Engineer: A tryptophan sits on one helix of the site, offering a broad aromatic face to a binder. The target is a Mycobacterium tryptophanase, possibly just one domain of it.

Target sequence: MVHDEELKLAWALAGFAEPYLNTVERTNIHVRIGVGETFSAICSLITRIVREGAPLPADLVAALTDWLHGYAGTEDEPRLRELIDHMKSAVRHTPTTPSERDYRWG

Starting nanobody, numbered sequentially along the chain: QVQLQESGGGLVQPGGSLRLSCAASGSISSDDIVGWYRQAPGKQREPVAISLSDSLKIYAEPVKGRFTISRDNAQNKVYLQMNSLKPEDTAVYYCWLLSQPLVTSSWGQGTQVTVSS

Here is the predicted structure of the unmutated complex.
Amino acid sequence: MVHDEELKLAWALAGFAEPYLNTVERTNIHVRIGVGETFSAICSLITRIVREGAPLPADLVAALTDWLHGYAGTEDEPRLRELIDHMKSAVRHTPTTPSERDYRWG
Amino acid sequence: QVQLQESGGGLVQPGGSLRLSCAASGSISSDDIVGWYRQAPGKQREPVAISLSDSLKIYAEPVKGRFTISRDNAQNKVYLQMNSLKPEDTAVYYCWLLSQPLVTSSWGQGTQVTVSS
Repeated sequence: MVHDEELKLAWALAGFAEPYLNTVERTNIHVRIGVGETFSAICSLITRIVREGAPLPADLVAALTDWLHGYAGTEDEPRLRELIDHMKSAVRHTPTTPSERDYRWG
Repeated sequence: QVQLQESGGGLVQPGGSLRLSCAASGSISSDDIVGWYRQAPGKQREPVAISLSDSLKIYAEPVKGRFTISRDNAQNKVYLQMNSLKPEDTAVYYCWLLSQPLVTSSWGQGTQVTVSS
């Protein structure tokens, strides 16, 4: 059971999606995470992040990839894999910011 | 409702450093989530650094290796150490706190950071 990791992942995604959520959407997501509906919240956040093209650090995309392994064979997994794969492609091909020299990927 | 006040902003040359401080009017617990966001003129607010715990911190790609978020829960303070500053770091920086267990969000008023020769 990786419930604590899923909770932390949900909060991290909510933080990076924050600029793309209005007050009502933000409250809904925060409450869902707070009452333990972390899977549902993560699915909503992933969908929104992909739709908006929100930048996500590489280490958070890697954490999502690892998280999805725990849901192999579930009904939602194929769609979540497609969305996360879209995120991985965008990270790999996205030009770095103006100071990319010697940055660690994370 | 916890109130947040940022300080430490100012004008600095490229390559310089600044340390932002955020004072909270109430207690910051180890379960609380803290962060820094920034908004440049004409741009959307963006996350800079989020601390989920003392040991779990996530940085936006443009600031990795240059910025460090930290907190002092005993003093109810959050910090952002900004090194190797660049003109594109110019923005108003906002402190953010997500208080547990009621999941209430608090924002500071912002502090201006200007990186210019």

How do they meet?

Analyst: Every structure and outcome here is computed, not measured. The tryptophan is the target's W11, touched by all three of the nanobody's CDR loops. CDR2 also rests on target K8, A12 and F16, while the framework reaches target E18, P19 and D59. Each variant is compared with its parent, the best design so far.

Engineer: What does L52E+Q100I do to the binder?

Analyst: Predicted affinity falls sharply, and no reliable pose emerges. L52 in CDR2 lies against target K8, W11 and A12, whereas Q100 in CDR3 only grazes W11. Burying a charge in that mostly nonpolar patch may be costly, though the changes aren't tested separately.

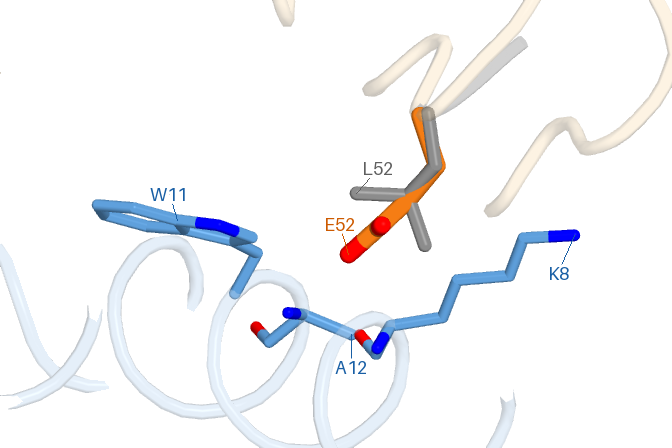
L52E overlaid on the parent's pose near target K8, W11 and A12, with the old side chain gray, the new one orange and target residues blue. Dashes in these pictures mark polar contacts in a single prediction; only those that persist from model to model count as bonds in the text.

Engineer: And L98K+V103N, both in CDR3?

Analyst: They are predicted to weaken binding greatly. Both polar replacements still touch target W11, but position 103 loses target H30. The pose shifts, and framework Y37 and Q44 lose their hydrogen bonds to the target backbone. The tryptophan probably favors nonpolar neighbors.

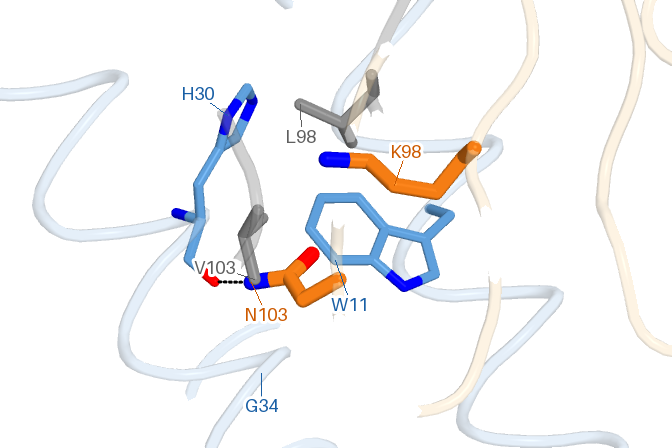
L98K+V103N beside target W11, H30 and G34.

Engineer: What about I58N+Y59G?

Analyst: Predicted affinity drops steeply, with no dependable placement. In CDR2, I58 rests on target F16, while Y59 skims F16 and P57. Asparagine is a poor partner for a phenyl ring, and glycine may loosen the strand.

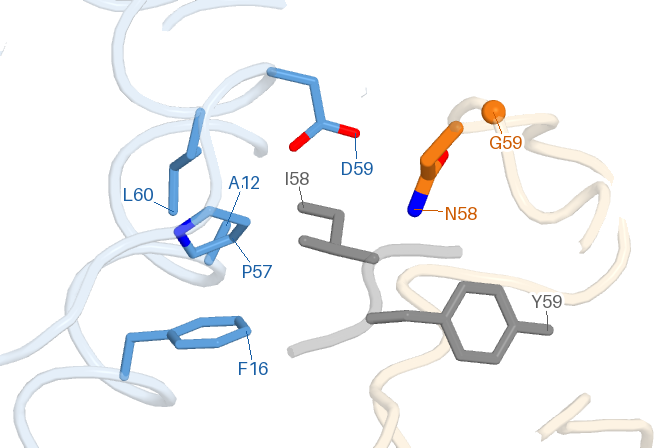
I58N+Y59G on the parent's pose, near target F16, P57 and L60.

Engineer: How does L52F+L98G fare?

Analyst: It is predicted to weaken binding severely, leaving the pose uncertain. Both leucines touch target W11. Phenylalanine may crowd one side, while glycine removes the side chain from the other.

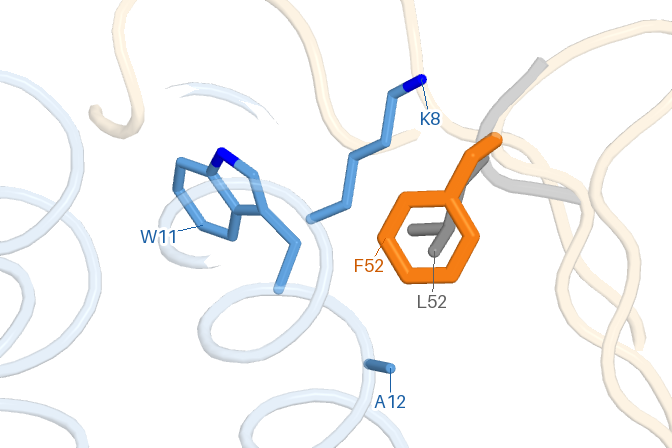
L52F on the parent's pose, by target K8, W11 and A12.

Engineer: K57P+V103L?

Analyst: Predicted affinity falls a long way, and the complex is poorly defined. Binder K57 has no lasting target contact, but proline could distort CDR2. Leucine might also be too long for V103's place against target W11 and H30.

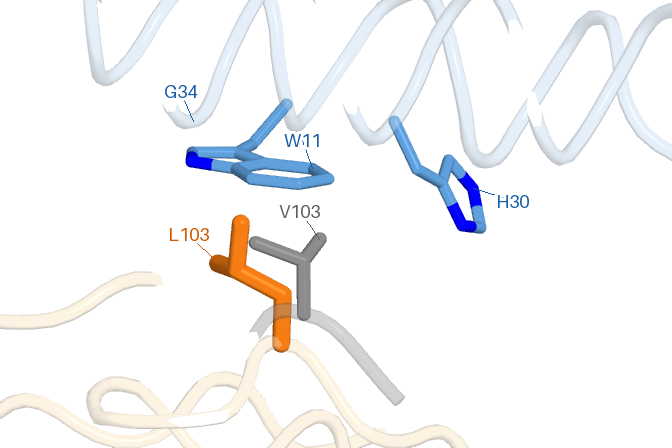
V103L with target W11, H30 and G34.

Engineer: What happens with L56P+L98Y?

Analyst: The pair is predicted to weaken binding markedly, with no trustworthy pose. L56 in CDR2 leans on target K8, and L98 on W11. Proline restricts the loop and tyrosine needs more room, so either could be responsible.

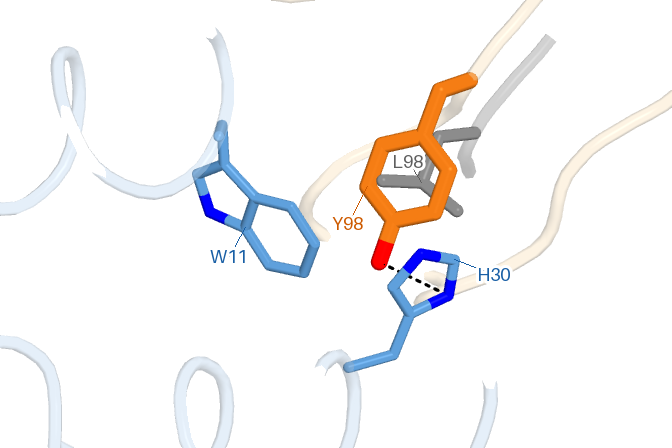
L98Y near target W11 and H30.

Engineer: And L52R+L98H?

Analyst: Predicted affinity plunges, and the binder finds no clear position. Both leucines on target W11 give way to polar groups. Arginine would also bring positive charge near target K8, a possible further penalty.

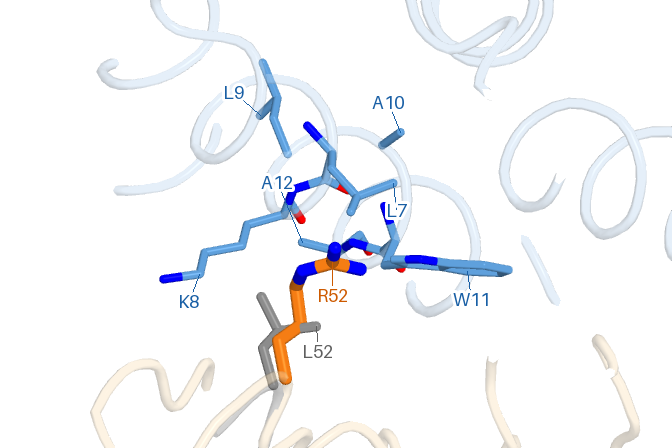
L52R overlaid on the parent's pose, among target K8, W11 and A12.

Engineer: What comes of Y59D+L98V?

Analyst: It is predicted to strengthen binding and becomes the parent. V98 keeps the contact with target W11, and the binder's new D59 only brushes F16 and P57, as the tyrosine did. Elsewhere, binder L52 and L56 gain target W105, and I58 gains P57. The smaller side chains may let the binder settle differently, but neither change can take the credit alone.

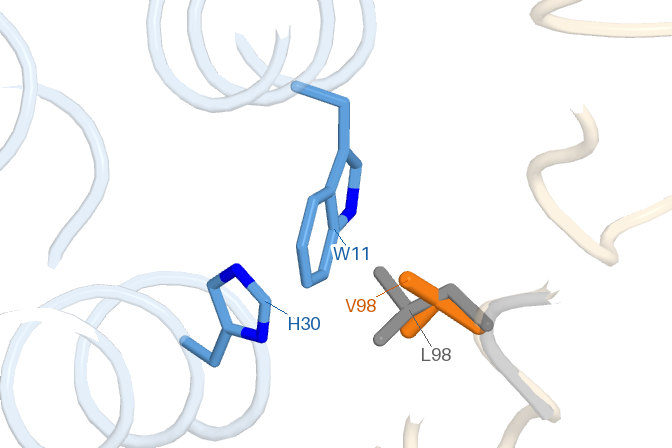
L98V beside target W11 and H30.

Engineer: From that parent, L52F+I58N?

Analyst: Predicted affinity falls heavily, without a credible pose. In this parent, L52 has a backbone hydrogen bond to target K8 alongside its packing, and I58 lies against target F16, P57, D59 and L60. Extra bulk at 52 or polarity at 58 could upset that fit.

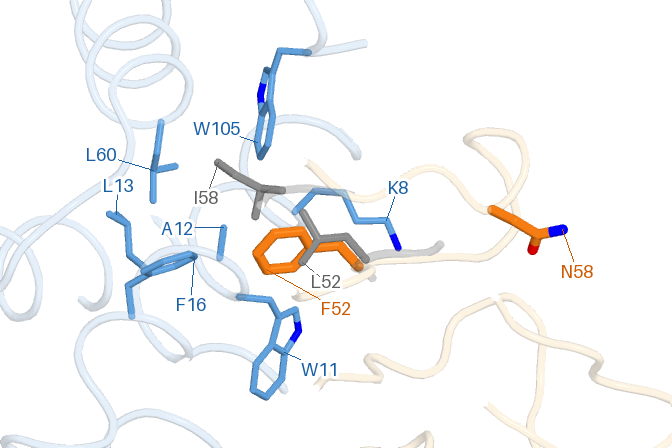
L52F+I58N on the parent's pose, near target K8, W11, F16 and L60.

Engineer: What about L52Q+L56R?

Analyst: These are predicted to weaken binding drastically, and the placement is unresolved. Both leucines cover target K8 and W105. A lysine's hydrocarbon stem can serve as a greasy surface, which glutamine and arginine probably suit less well.

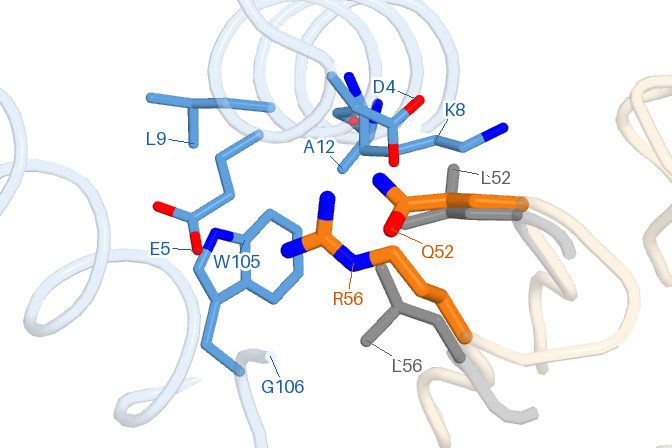
L52Q+L56R on the parent's pose, around target K8, A12 and W105.

Engineer: And L52W+I58V?

Analyst: Predicted affinity is far lower, with no reliable pose. Both remain hydrophobic, so shape is the likelier problem. Tryptophan may not fit against the helix at target A12, and valine offers less surface to F16 and L60.

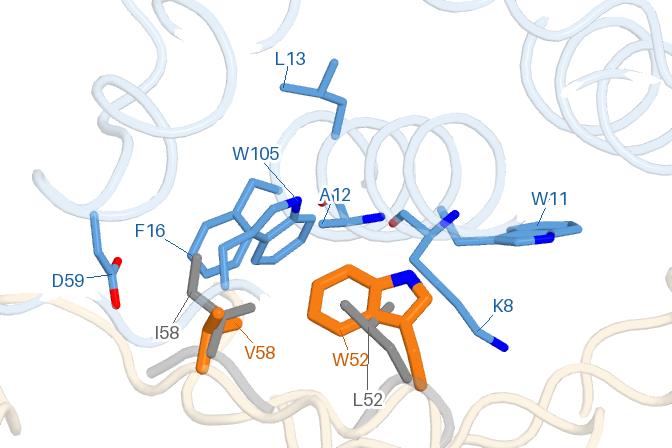
L52W+I58V on the parent's pose, by target W11, A12 and F16.

Engineer: How does I58N+V98M do?

Analyst: It is predicted to weaken binding substantially, again leaving the pose in doubt. Asparagine by target F16 has now accompanied a large loss with different partners, which makes it suspect. Methionine's longer reach at target W11 could contribute too.

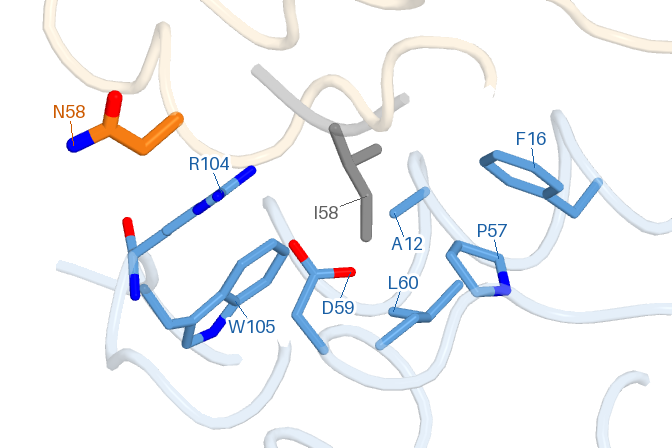
I58N on the parent's pose, near target F16, P57 and L60.

Engineer: What does L52V+I58Y do?

Analyst: Predicted affinity rises, and this variant becomes the parent. V52 still touches target K8, W11 and A12, although the backbone hydrogen bond goes and both 52 and 56 leave target W105. Y58 trades target P57 for A12 while keeping F16, D59 and L60. A compact residue at 52 may complement a broad ring at 58, though their effects aren't separated.

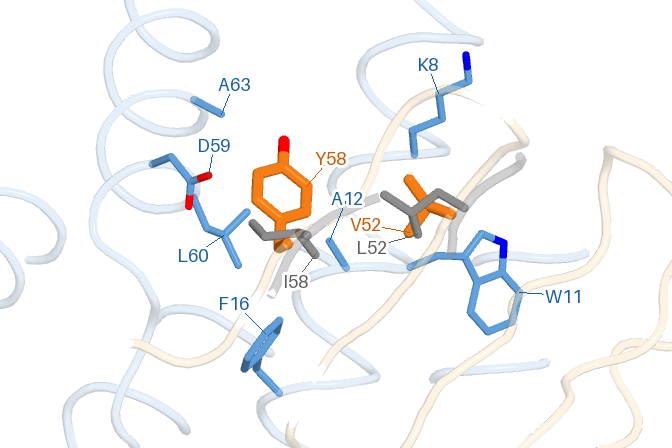
L52V+I58Y among target K8, W11, A12, F16 and L60.

Engineer: And Y58F+S105A?

Analyst: Predicted affinity is essentially unchanged, so the parent stays. F58 meets the same target residues as tyrosine, suggesting that the ring matters more than its hydroxyl. Binder position 105, in CDR3, still only grazes target H30. V98 gains packing on H30 and V103 a backbone hydrogen bond to it, without evident benefit.

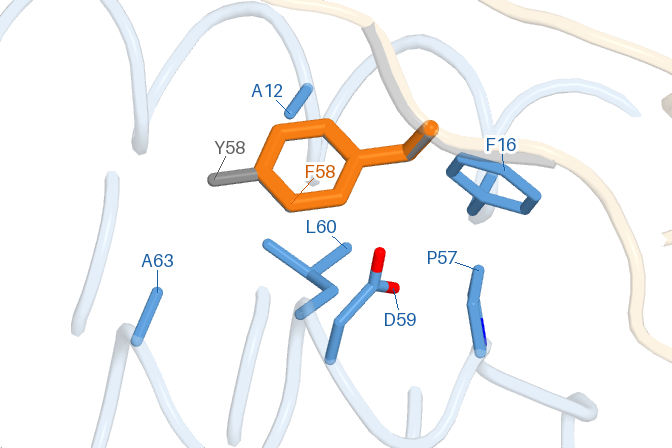
Y58F with target A12, F16, D59 and L60.

Engineer: S53F+V98A?

Analyst: This is predicted to weaken binding. S53 in CDR2 hardly reaches target K8, whereas phenylalanine lies against L7, K8 and W11. However, A98 loses its hold on W11, and framework R45 loses its salt bridge to target E18. Those losses may outweigh the added surface.

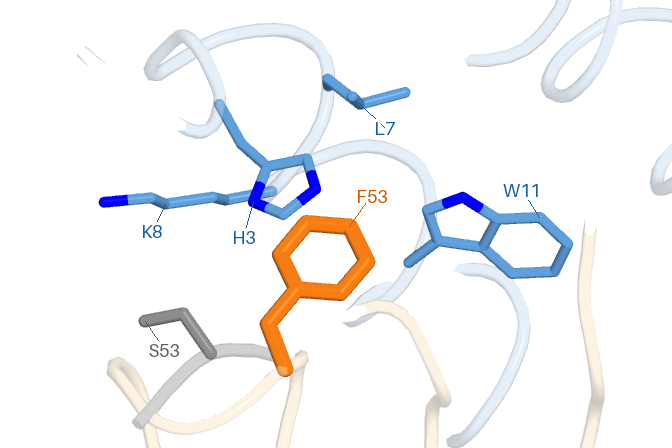
S53F beside target L7, K8 and W11.

Engineer: What about Y58H+V98M?

Analyst: Predicted affinity falls sharply, with no convincing pose. Histidine is smaller and more polar than tyrosine, and may cover target F16 and L60 poorly. Methionine at 98, by target W11, also featured in an earlier large loss, so the blame is uncertain.

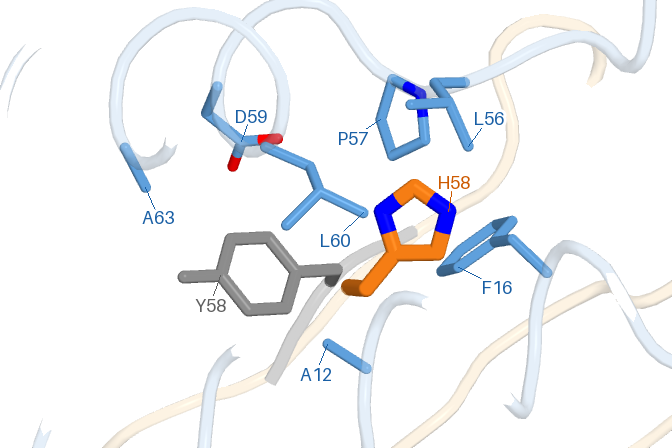
Y58H on the parent's pose, near target A12, F16 and L60.

Engineer: And L56A+S105R?

Analyst: Predicted affinity falls. A56 scarcely touches target K8, which the leucine covered. Binder R105 forms a salt bridge with target E18, but R45 loses its own, so the pairing merely changes hands. R105 also presses against target R26, where like charges may repel.

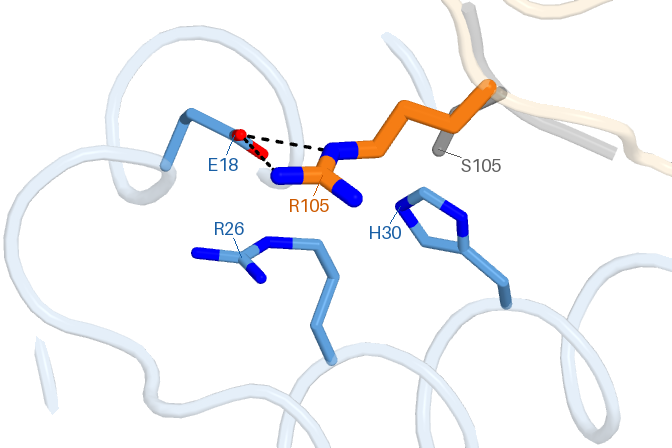
S105R with target E18, R26 and H30.

Engineer: How does Y58W+S105L fare?

Analyst: It is predicted to weaken binding greatly, and the pose is unreliable. Tryptophan may overfill the space by target A12, F16 and L60. Leucine also adds bulk near target H30, where serine made only glancing contact.

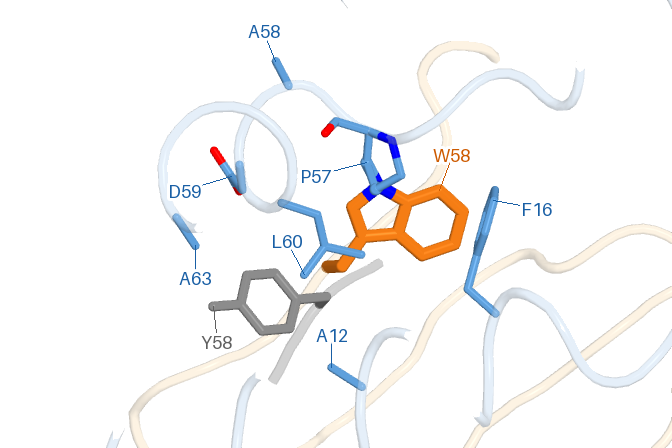
Y58W among target A12, F16, D59 and L60.

Engineer: What of V52L+W96L?

Analyst: Predicted affinity drops steeply, with no settled pose. Leucine at 52 is tolerated in earlier parents, which casts suspicion on W96L. W96, at the base of CDR3, lies over target G15, where the lack of a side chain leaves room for a flat ring. Still, L52 might fit badly alongside binder Y58.

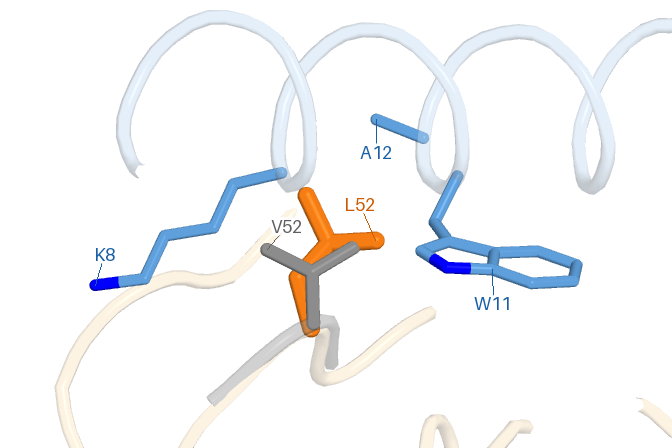
V52L on the parent's pose, by target K8, W11 and A12.

Engineer: Which design comes out best overall?

Analyst: The one carrying L52V+I58Y+Y59D+L98V. Its predicted binding is much stronger than the starting design's, and its interface is modelled with confidence.

Final sequence: QVQLQESGGGLVQPGGSLRLSCAASGSISSDDIVGWYRQAPGKQREPVAISVSDSLKYDAEPVKGRFTISRDNAQNKVYLQMNSLKPEDTAVYYCWLVSQPLVTSSWGQGTQVTVSS

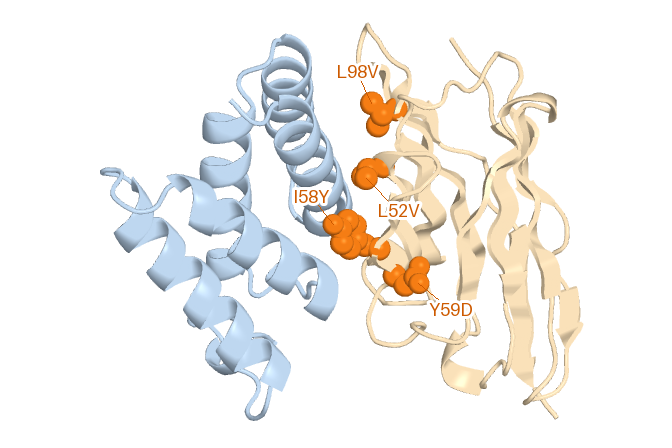
The whole final complex, with the target pale blue, the binder pale orange and the side chains that differ from the start as orange spheres.

Engineer: So what does this target want from a binder?

Analyst: The predictions favor compact, branched hydrophobic residues around target W11, here binder I33, V52, V98 and V103, with L56 on target K8. Binder 58 suits tyrosine or phenylalanine against target A12, F16 and L60, and W96 covers target G15. Aspartate at binder 59 comes with an improvement but has no clear contact role.

The framework supplies the polar anchors. Y37, Q44 and E61 hydrogen-bond to the target backbone, while R45 and K64 pair with target E18 and D59.

Because every variant combines changes, the cautions are inferences. The predictions disfavor polar or aromatic residues at binder 52 and 98, shrinking 98 below valine, and asparagine, histidine or tryptophan at 58. They also argue against proline at 56 or 57, replacing W96 with leucine, and adding positive charge beside target R26.